Nanobody variants against a PadR-like transcriptional regulator

The target is a transcriptional regulator PadR-like family protein from Halorientalis.

Target sequence: MSQSESPTHDDVSATDLSTFEKEVLFAITEIEAAGDEPYGLAIKSRLEDQLKMDVNHGRLYPNLDELVERGLIEKSELDKRTNEYSLTGAGKQLITEYAQRLEALAEKL

Starting nanobody, numbered sequentially along the chain: EVQLLESGGGEVQPGGSLRLSCAASGFTLEDDSMSWYRQAPGKQREWVSVIDSDGGTDYAESVKGRFTISRDNAKNTLYLQMSSLRAEDTAVYYCARHRLSDEQFSILSWGQGTLVTVKP

Modelled complex:
Amino acid sequence: MSQSESPTHDDVSATDLSTFEKEVLFAITEIEAAGDEPYGLAIKSRLEDQLKMDVNHGRLYPNLDELVERGLIEKSELDKRTNEYSLTGAGKQLITEYAQRLEALAEKL
Amino acid sequence: EVQLLESGGGEVQPGGSLRLSCAASGFTLEDDSMSWYRQAPGKQREWVSVIDSDGGTDYAESVKGRFTISRDNAKNTLYLQMSSLRAEDTAVYYCARHRLSDEQFSILSWGQGTLVTVKP
Repeated sequence: MSQSESPTHDDVSATDLSTFEKEVLFAITEIEAAGDEPYGLAIKSRLEDQLKMDVNHGRLYPNLDELVERGLIEKSELDKRTNEYSLTGAGKQLITEYAQRLEALAEKL
Repeated sequence: EVQLLESGGGEVQPGGSLRLSCAASGFTLEDDSMSWYRQAPGKQREWVSVIDSDGGTDYAESVKGRFTISRDNAKNTLYLQMSSLRAEDTAVYYCARHRLSDEQFSILSWGQGTLVTVKP
């Protein structure tokens, strides 16, 4: 019998996230890849580009905090008035696994 | 003194409706962003909805289309109209006052909560 490599229930996968939460992670990824600092306004601006819609501050910040609670990003103080939200190892792994899933699917086109 | 006082919780059957209220004192509700959160037994508190100072609103995907956030500035009161309620909506609901200043987000005040129970 094949051995089960059951995913652990402690792992957060892309299917556990809302579409908005995934887009937030994508925006942070793009900002970090560009060598920039992922502070709230930068994330908001990138999200608005990605989604082609206005993004409410009051939606963005609670969702950032929820992603921090899930361990996918970490919040740190950039200065007295600004926080930044960086990908954790778990966040990078989630994005990598999601990309692999999409690549495998795309190979079937 | 700043206070947020929730009311309107209770027992309801699936598919039913409730309207939650959050009476604010000690500040002008219209000047801040206000949210509803909920906490189901044994789970972490989760964000439900927001109304910002300019009237913009947004919702968690799990409640979008079923819940409506609003405010009455004359009564200094925040509302959450809940419809098409499901068992998974059972939780203590809290209102929260936010500070959004210079890229900082913090919750300045929490209400004490009102229990919503959707009977199976």

All structures and binding effects described here are computed predictions, and none has been measured.

The first step swaps the binder's aspartate 52 to histidine in CDR2, and predicted binding is much weaker than for the starting design. Asp52 hydrogen bonds to target Asn56, whereas the variant cannot be placed reliably on the target. A bulkier ring probably cannot reproduce the geometry of the short carboxylate.

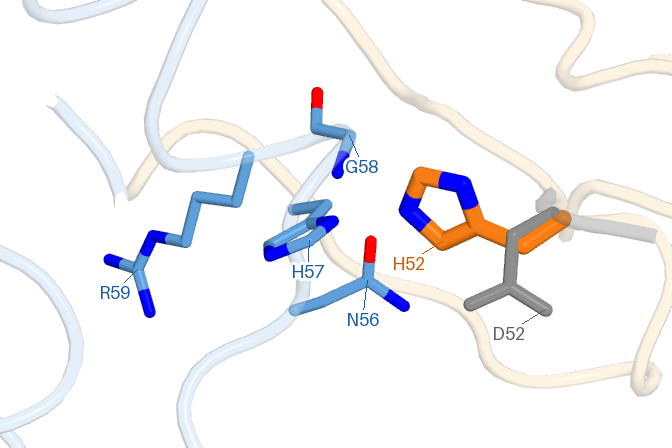
Aspartate 52 to histidine, overlaid on the earlier pose near target Asn56 and Arg59, with the old side chain gray, the new one orange and target residues blue. The close-ups each come from a single predicted structure, whose polar contacts are dashed; the description keeps to bonds found in a majority of the models.

Swapping the binder's tyrosine 59 to asparagine and glutamate 103 to leucine is predicted to diminish binding. Tyr59 in CDR2 only grazes target Arg59, but Glu103 in CDR3 hydrogen bonds to target Tyr61 and the backbone of Gly40 and Leu41. Leucine's side chain cannot make these bonds, a plausible cause, although the variant's pose is uncertain and the swaps are not separated.

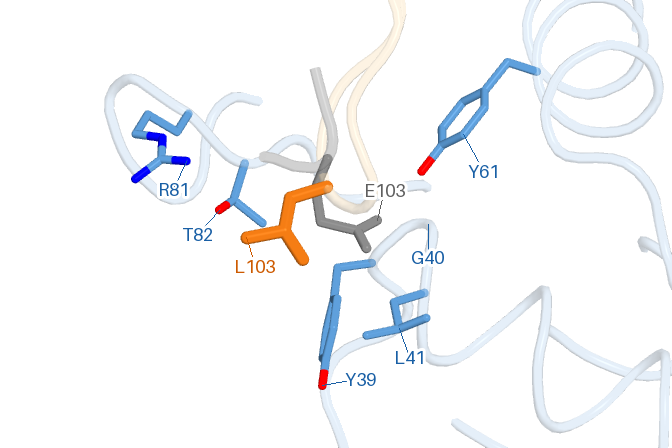
Glutamate 103 to leucine, with target Gly40, Leu41, Tyr61 and Thr82.

With the swap of binder aspartate 52 to tyrosine, predicted binding is much weaker. As with histidine, no dependable pose emerges. Both results suggest that the site beside target Asn56 suits a small hydrogen bond acceptor better than an aromatic ring.

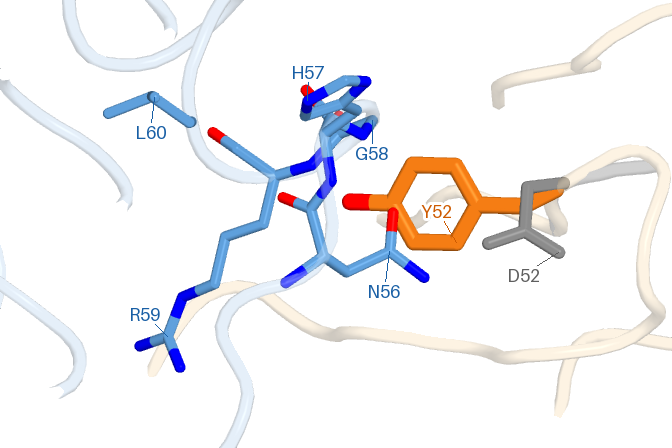
Aspartate 52 to tyrosine, overlaid on the earlier pose beside target Asn56 through Leu60.

The next step, serine 33 to aspartate in the binder's CDR1, is predicted to boost binding greatly. Ser33 has no lasting contact, while Asp33 hydrogen bonds to His57 on a target helix. The carboxylate can accept a bond from the imidazole ring, which probably adds an anchor. Binder Gln44 also comes to rest against target Glu69. This variant becomes the best design so far.

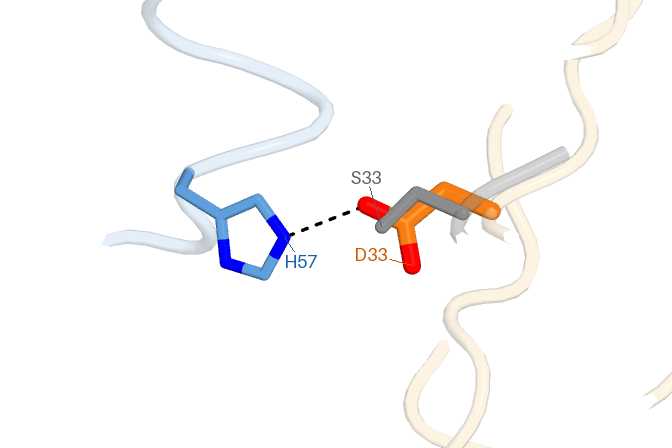
Serine 33 to aspartate, with target His57.

On that background, swapping binder glutamate 30 to serine and histidine 98 to asparagine makes predicted binding stronger. Position 30 in CDR1 has no persistent contact before or after, and position 98 in CDR3 merely gives up a faint touch on target Gly58. The contacts do not explain the gain, and neither swap can be credited alone. Both are carried forward.

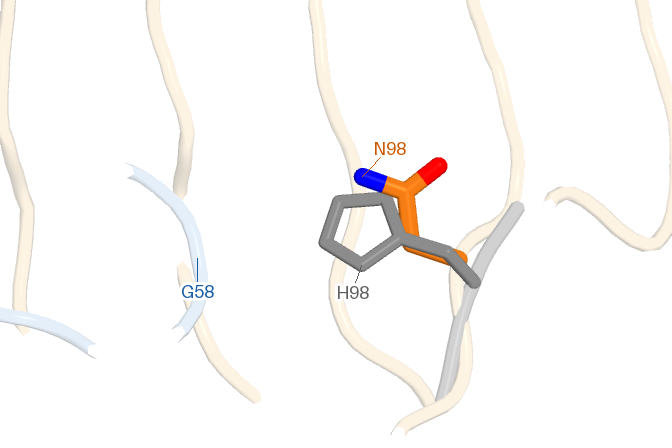
Histidine 98 to asparagine, with target Gly58.

Threonine 57 to alanine, in the binder's CDR2, is predicted to diminish binding relative to the best design so far. Both residues only brush target Asn56, so the contacts offer no explanation. The branched threonine may help hold the local backbone in shape.

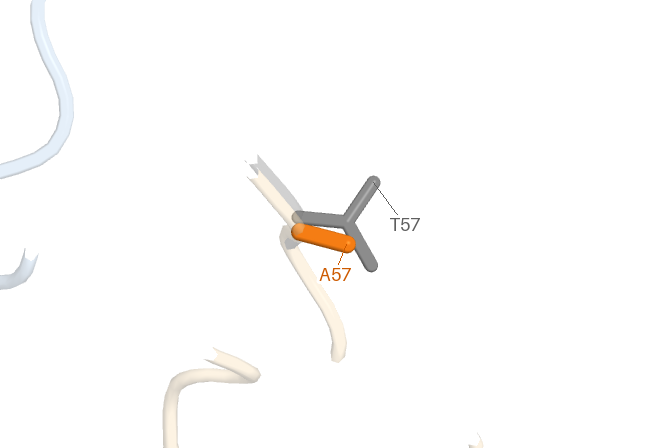
Threonine 57 to alanine, with no target residue close enough to be drawn.

After the swap of leucine 100 to glutamate in the binder's CDR3, predicted binding is much weaker. Leu100 lies against the rings of target His57 and Tyr61, and the variant has no trustworthy placement. Putting a charge on this patch probably costs both hydrophobic contact and favorable interactions with water.

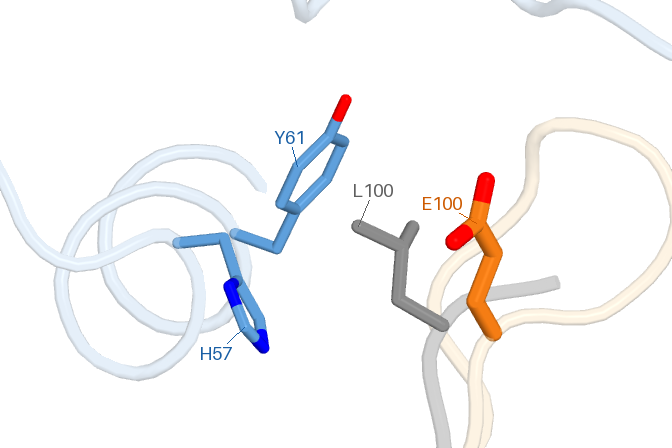
Leucine 100 to glutamate, overlaid on the earlier pose with target His57 and Tyr61.

Together, binder glutamate 103 to glycine and glutamine 104 to aspartate are predicted to diminish binding. Gly103 reaches target Tyr61 through a backbone hydrogen bond but loses glutamate's hold on Leu41 and Thr82. Gln104 hydrogen bonds to target Asn83 and the Arg81 backbone, whereas Asp104 only skims Lys75, Asn83 and Tyr85. New contacts from binder Trp47 and Phe105 around target Gly58 apparently do not compensate for the shortened side chains.

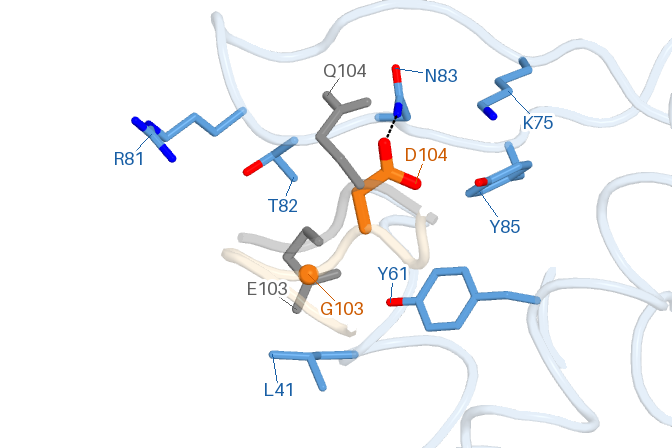
Glutamate 103 to glycine and glutamine 104 to aspartate, with target Leu41, Tyr61, Arg81, Thr82 and Asn83.

Swapping aspartate 58 to glutamate in the binder's CDR2 makes predicted binding much weaker. Both residues touch target Asn56 and form a salt bridge with Arg59. Glu58 even adds a hydrogen bond to the Asn56 backbone, and binder Lys64 no longer sits near the like charge of target Arg59. These contacts do not account for the loss, though the longer side chain may fit only with strain.

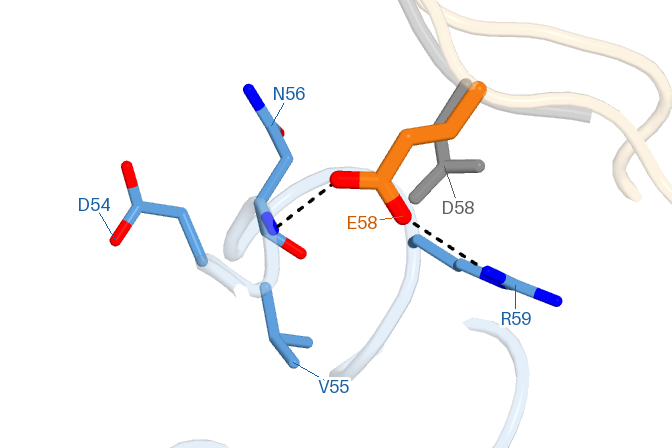
Aspartate 58 to glutamate, with target Asp54, Val55, Asn56 and Arg59.

The next step combines binder leucine 100 to phenylalanine with glutamate 103 to glycine, and predicted binding is weaker. Phe100 keeps the contacts with target His57 and Tyr61 and also reaches Leu41. Gly103, however, makes none of glutamate's hydrogen bonds, and binder Asp102 parts from target Arg81. The missing glutamate could explain the result, leaving phenylalanine's own effect unresolved.

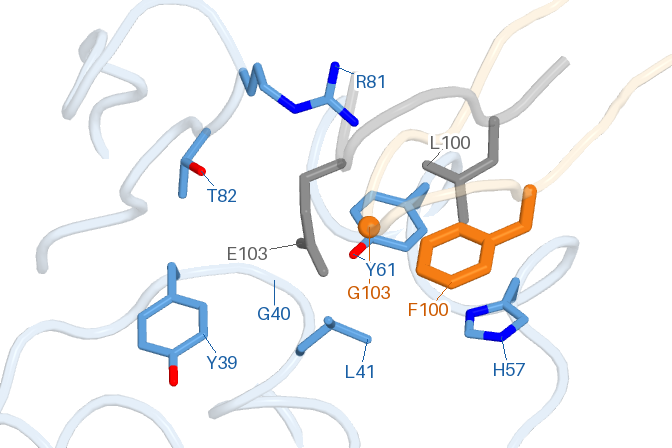
Leucine 100 to phenylalanine and glutamate 103 to glycine, with target Leu41, His57, Tyr61 and Arg81.

Aspartate 58 to arginine in the binder is predicted to diminish binding sharply. The swap replaces the salt bridge partner of target Arg59 with another positive charge, and the modelled complex becomes unreliable. Repulsion is a likely contributor, although the glutamate result suggests that length matters too.

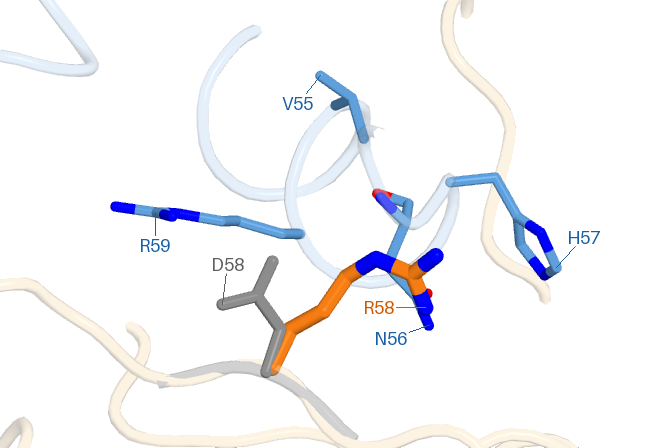
Aspartate 58 to arginine, overlaid on the earlier pose near target Asn56 and Arg59.

Swapping binder leucine 100 to valine and glutamate 103 to tyrosine leaves predicted binding much weaker. Val100 still meets target His57 and Tyr61. Tyr103 lies against target Tyr39 and Thr82 and pairs its backbone with that of Asn83, but the hydrogen bonds to Leu41 and Tyr61 disappear. Binder Asp33 also loses its bond to target His57, so the pair may disturb two anchors at once.

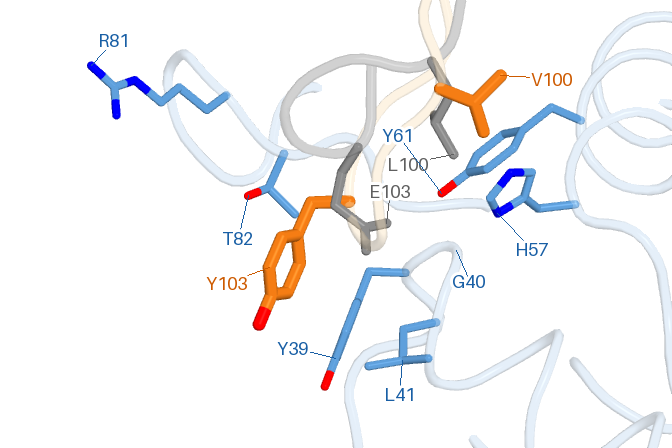
Leucine 100 to valine and glutamate 103 to tyrosine, with target Tyr39, Leu41, His57, Tyr61 and Thr82.

With binder valine 50 to glutamine and glutamine 104 to glutamate, predicted binding is much weaker. Val50 in CDR2 sits against target Gly58, where a longer polar group may not fit. Glu104 would lack the hydrogen bond donor that glutamine offers near target Arg81 and Asn83. The variant's placement is uncertain, and either swap could be responsible.

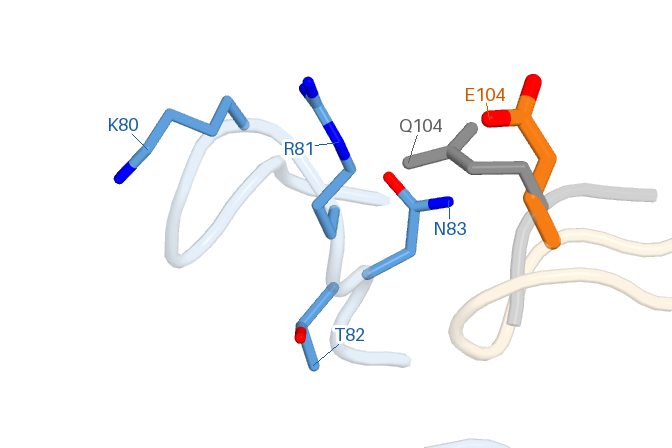
Glutamine 104 to glutamate, with target Lys80, Arg81, Thr82 and Asn83.

The swap of binder aspartate 33 to glutamate is predicted to diminish binding greatly. Glu33 keeps the hydrogen bond to target His57 and adds one to the Gly58 backbone. Other contacts form too, but two framework hydrogen bonds vanish, from binder Trp47 to target Glu66 and from binder Glu61 to the target Phe20 backbone. The extra length may shift how the whole nanobody sits.

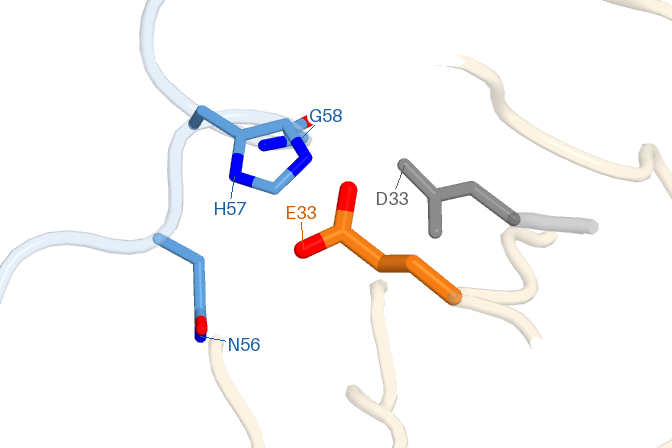
Aspartate 33 to glutamate, with target Asn56, His57 and Gly58.

Swapping glutamine 104 to isoleucine in the binder's CDR3 makes predicted binding stronger. Glutamine's hydrogen bonds to target Arg81 and Asn83 give way to nonpolar contact with Arg81 and Thr82, and binder Glu103 gains a backbone-to-backbone bond with Arg81. The branched side chain may suit the aliphatic parts of these residues while steadying the loop. The swap joins the best design so far.

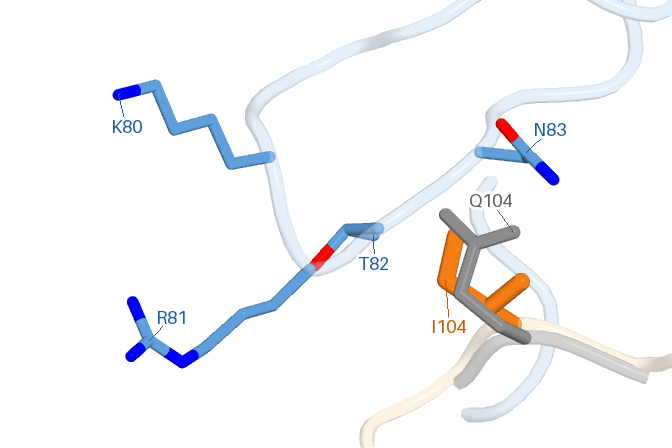
Glutamine 104 to isoleucine, with target Lys80, Arg81, Thr82 and Asn83.

Binder glutamate 103 to glycine, now as a single swap, is predicted to diminish binding. Hydrogen bonds to target Leu41, Tyr61 and Arg81 are lost, leaving only glancing contacts, and binder Glu61 loses its bond to target Phe20. This step isolates the value of Glu103 and supports the idea that its removal contributes in the earlier paired swaps.

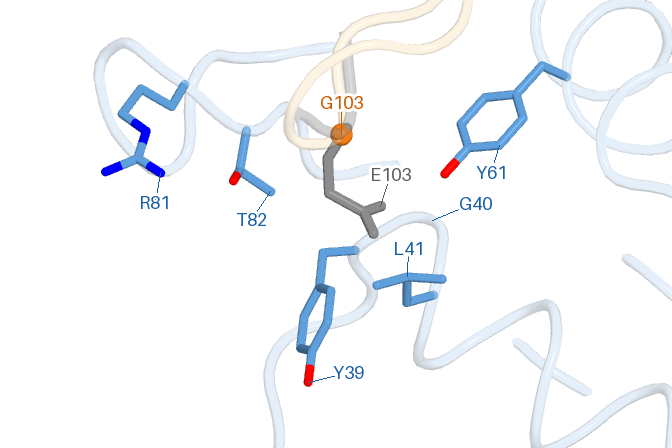
Glutamate 103 to glycine, with target Leu41, Tyr61, Arg81 and Thr82.

Phenylalanine 105 to tryptophan, in the binder's CDR3, leaves predicted binding essentially unchanged. Both rings rest on target Tyr61 and Pro62. The indole also covers target His57 and Gly58, but binder Asp33 loses its close fit against His57, so gain and loss may cancel. Phe105 is retained.

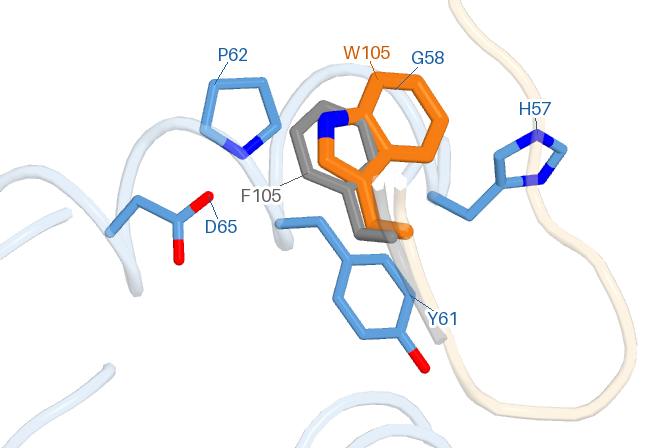
Phenylalanine 105 to tryptophan, with target His57, Gly58, Tyr61 and Pro62.

Pairing valine 50 to histidine with tyrosine 59 to glutamine in the binder's CDR2 makes predicted binding much weaker. His50 still meets target Gly58, and Gln59, like tyrosine, scarcely reaches target Arg59. Binder Asp33 fits less closely against target His57, but this hardly explains so large a loss. Crowding at position 50 would agree with the earlier glutamine variant, though neither step isolates it.

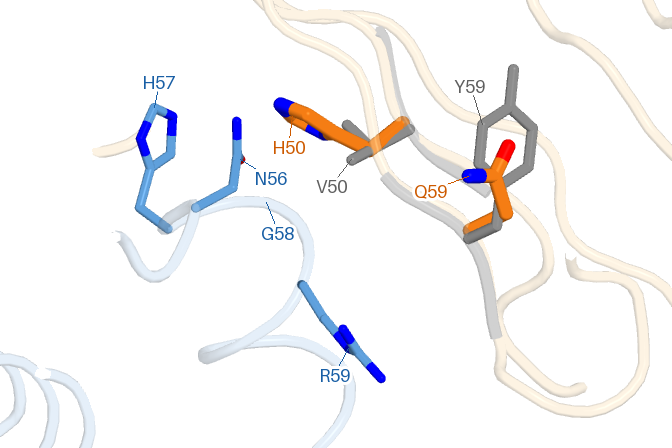
Valine 50 to histidine and tyrosine 59 to glutamine, with target Asn56 through Arg59.

Leucine 108 to serine, in the binder's CDR3, is predicted to diminish binding. Neither residue holds a contact with the target, so the effect is presumably indirect, perhaps through the shape of the loop. Binder Asp33 loosens against target His57, as does binder Glu61 against target Thr19 and Phe20, while new contacts appear with target Ser18 and Glu69.

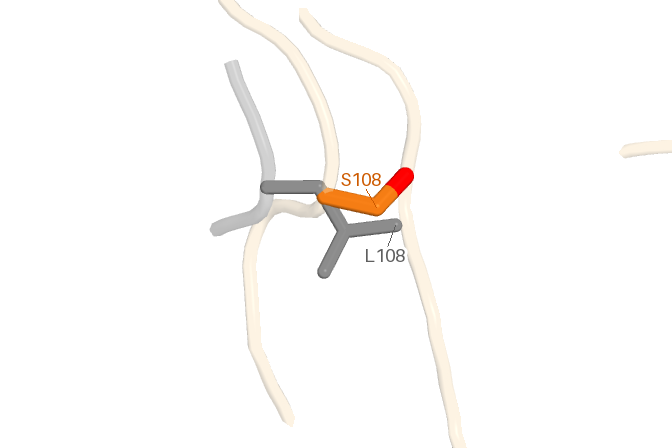
Leucine 108 to serine, with no target residue close enough to be drawn.

The best design overall carries glutamate 30 to serine, serine 33 to aspartate, histidine 98 to asparagine and glutamine 104 to isoleucine. Its predicted binding is much stronger than that of the starting design, and its interface is modelled with confidence.

Final sequence: EVQLLESGGGEVQPGGSLRLSCAASGFTLSDDDMSWYRQAPGKQREWVSVIDSDGGTDYAESVKGRFTISRDNAKNTLYLQMSSLRAEDTAVYYCARNRLSDEIFSILSWGQGTLVTVKP

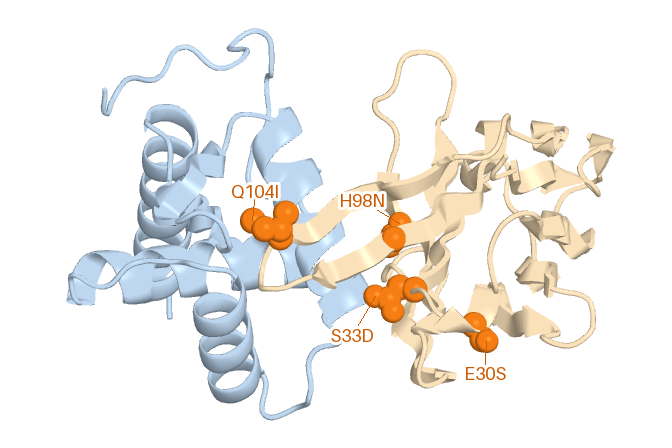
The whole final complex, with the target pale blue, the binder pale orange and side chains that differ from the start as orange spheres.

The predictions favor a binder that meets the target stretch from Asn56 to Arg59 with short acidic side chains: Asp33 for target His57, Asp52 for target Asn56 and Asp58 for target Arg59. Charge alone appears insufficient, since glutamate at binder position 33 or 58 is predicted to diminish binding greatly even with the local bonds preserved.

Nearby, the favored binder residues are nonpolar, with compact Val50 against target Gly58, Leu100 against target His57 and Tyr61, and phenylalanine or tryptophan at 105 over target Tyr61 and Pro62. CDR3 does best with Glu103 bonding to target Tyr61 and the Leu41 backbone, and with Ile104 lying along target Arg81 and Thr82. Framework Trp47 and Glu61 extend the modelled interface, although neither is varied. Binder Thr57, Leu108 and the pairing of Ser30 with Asn98 are favored despite little direct contact.

On the binder, the predictions argue against aromatic rings at 52, longer side chains at 33 or 58, a negative charge at 100 and the loss of glutamate at 103. Larger polar residues at 50 also look unfavorable, though that evidence comes only from paired swaps.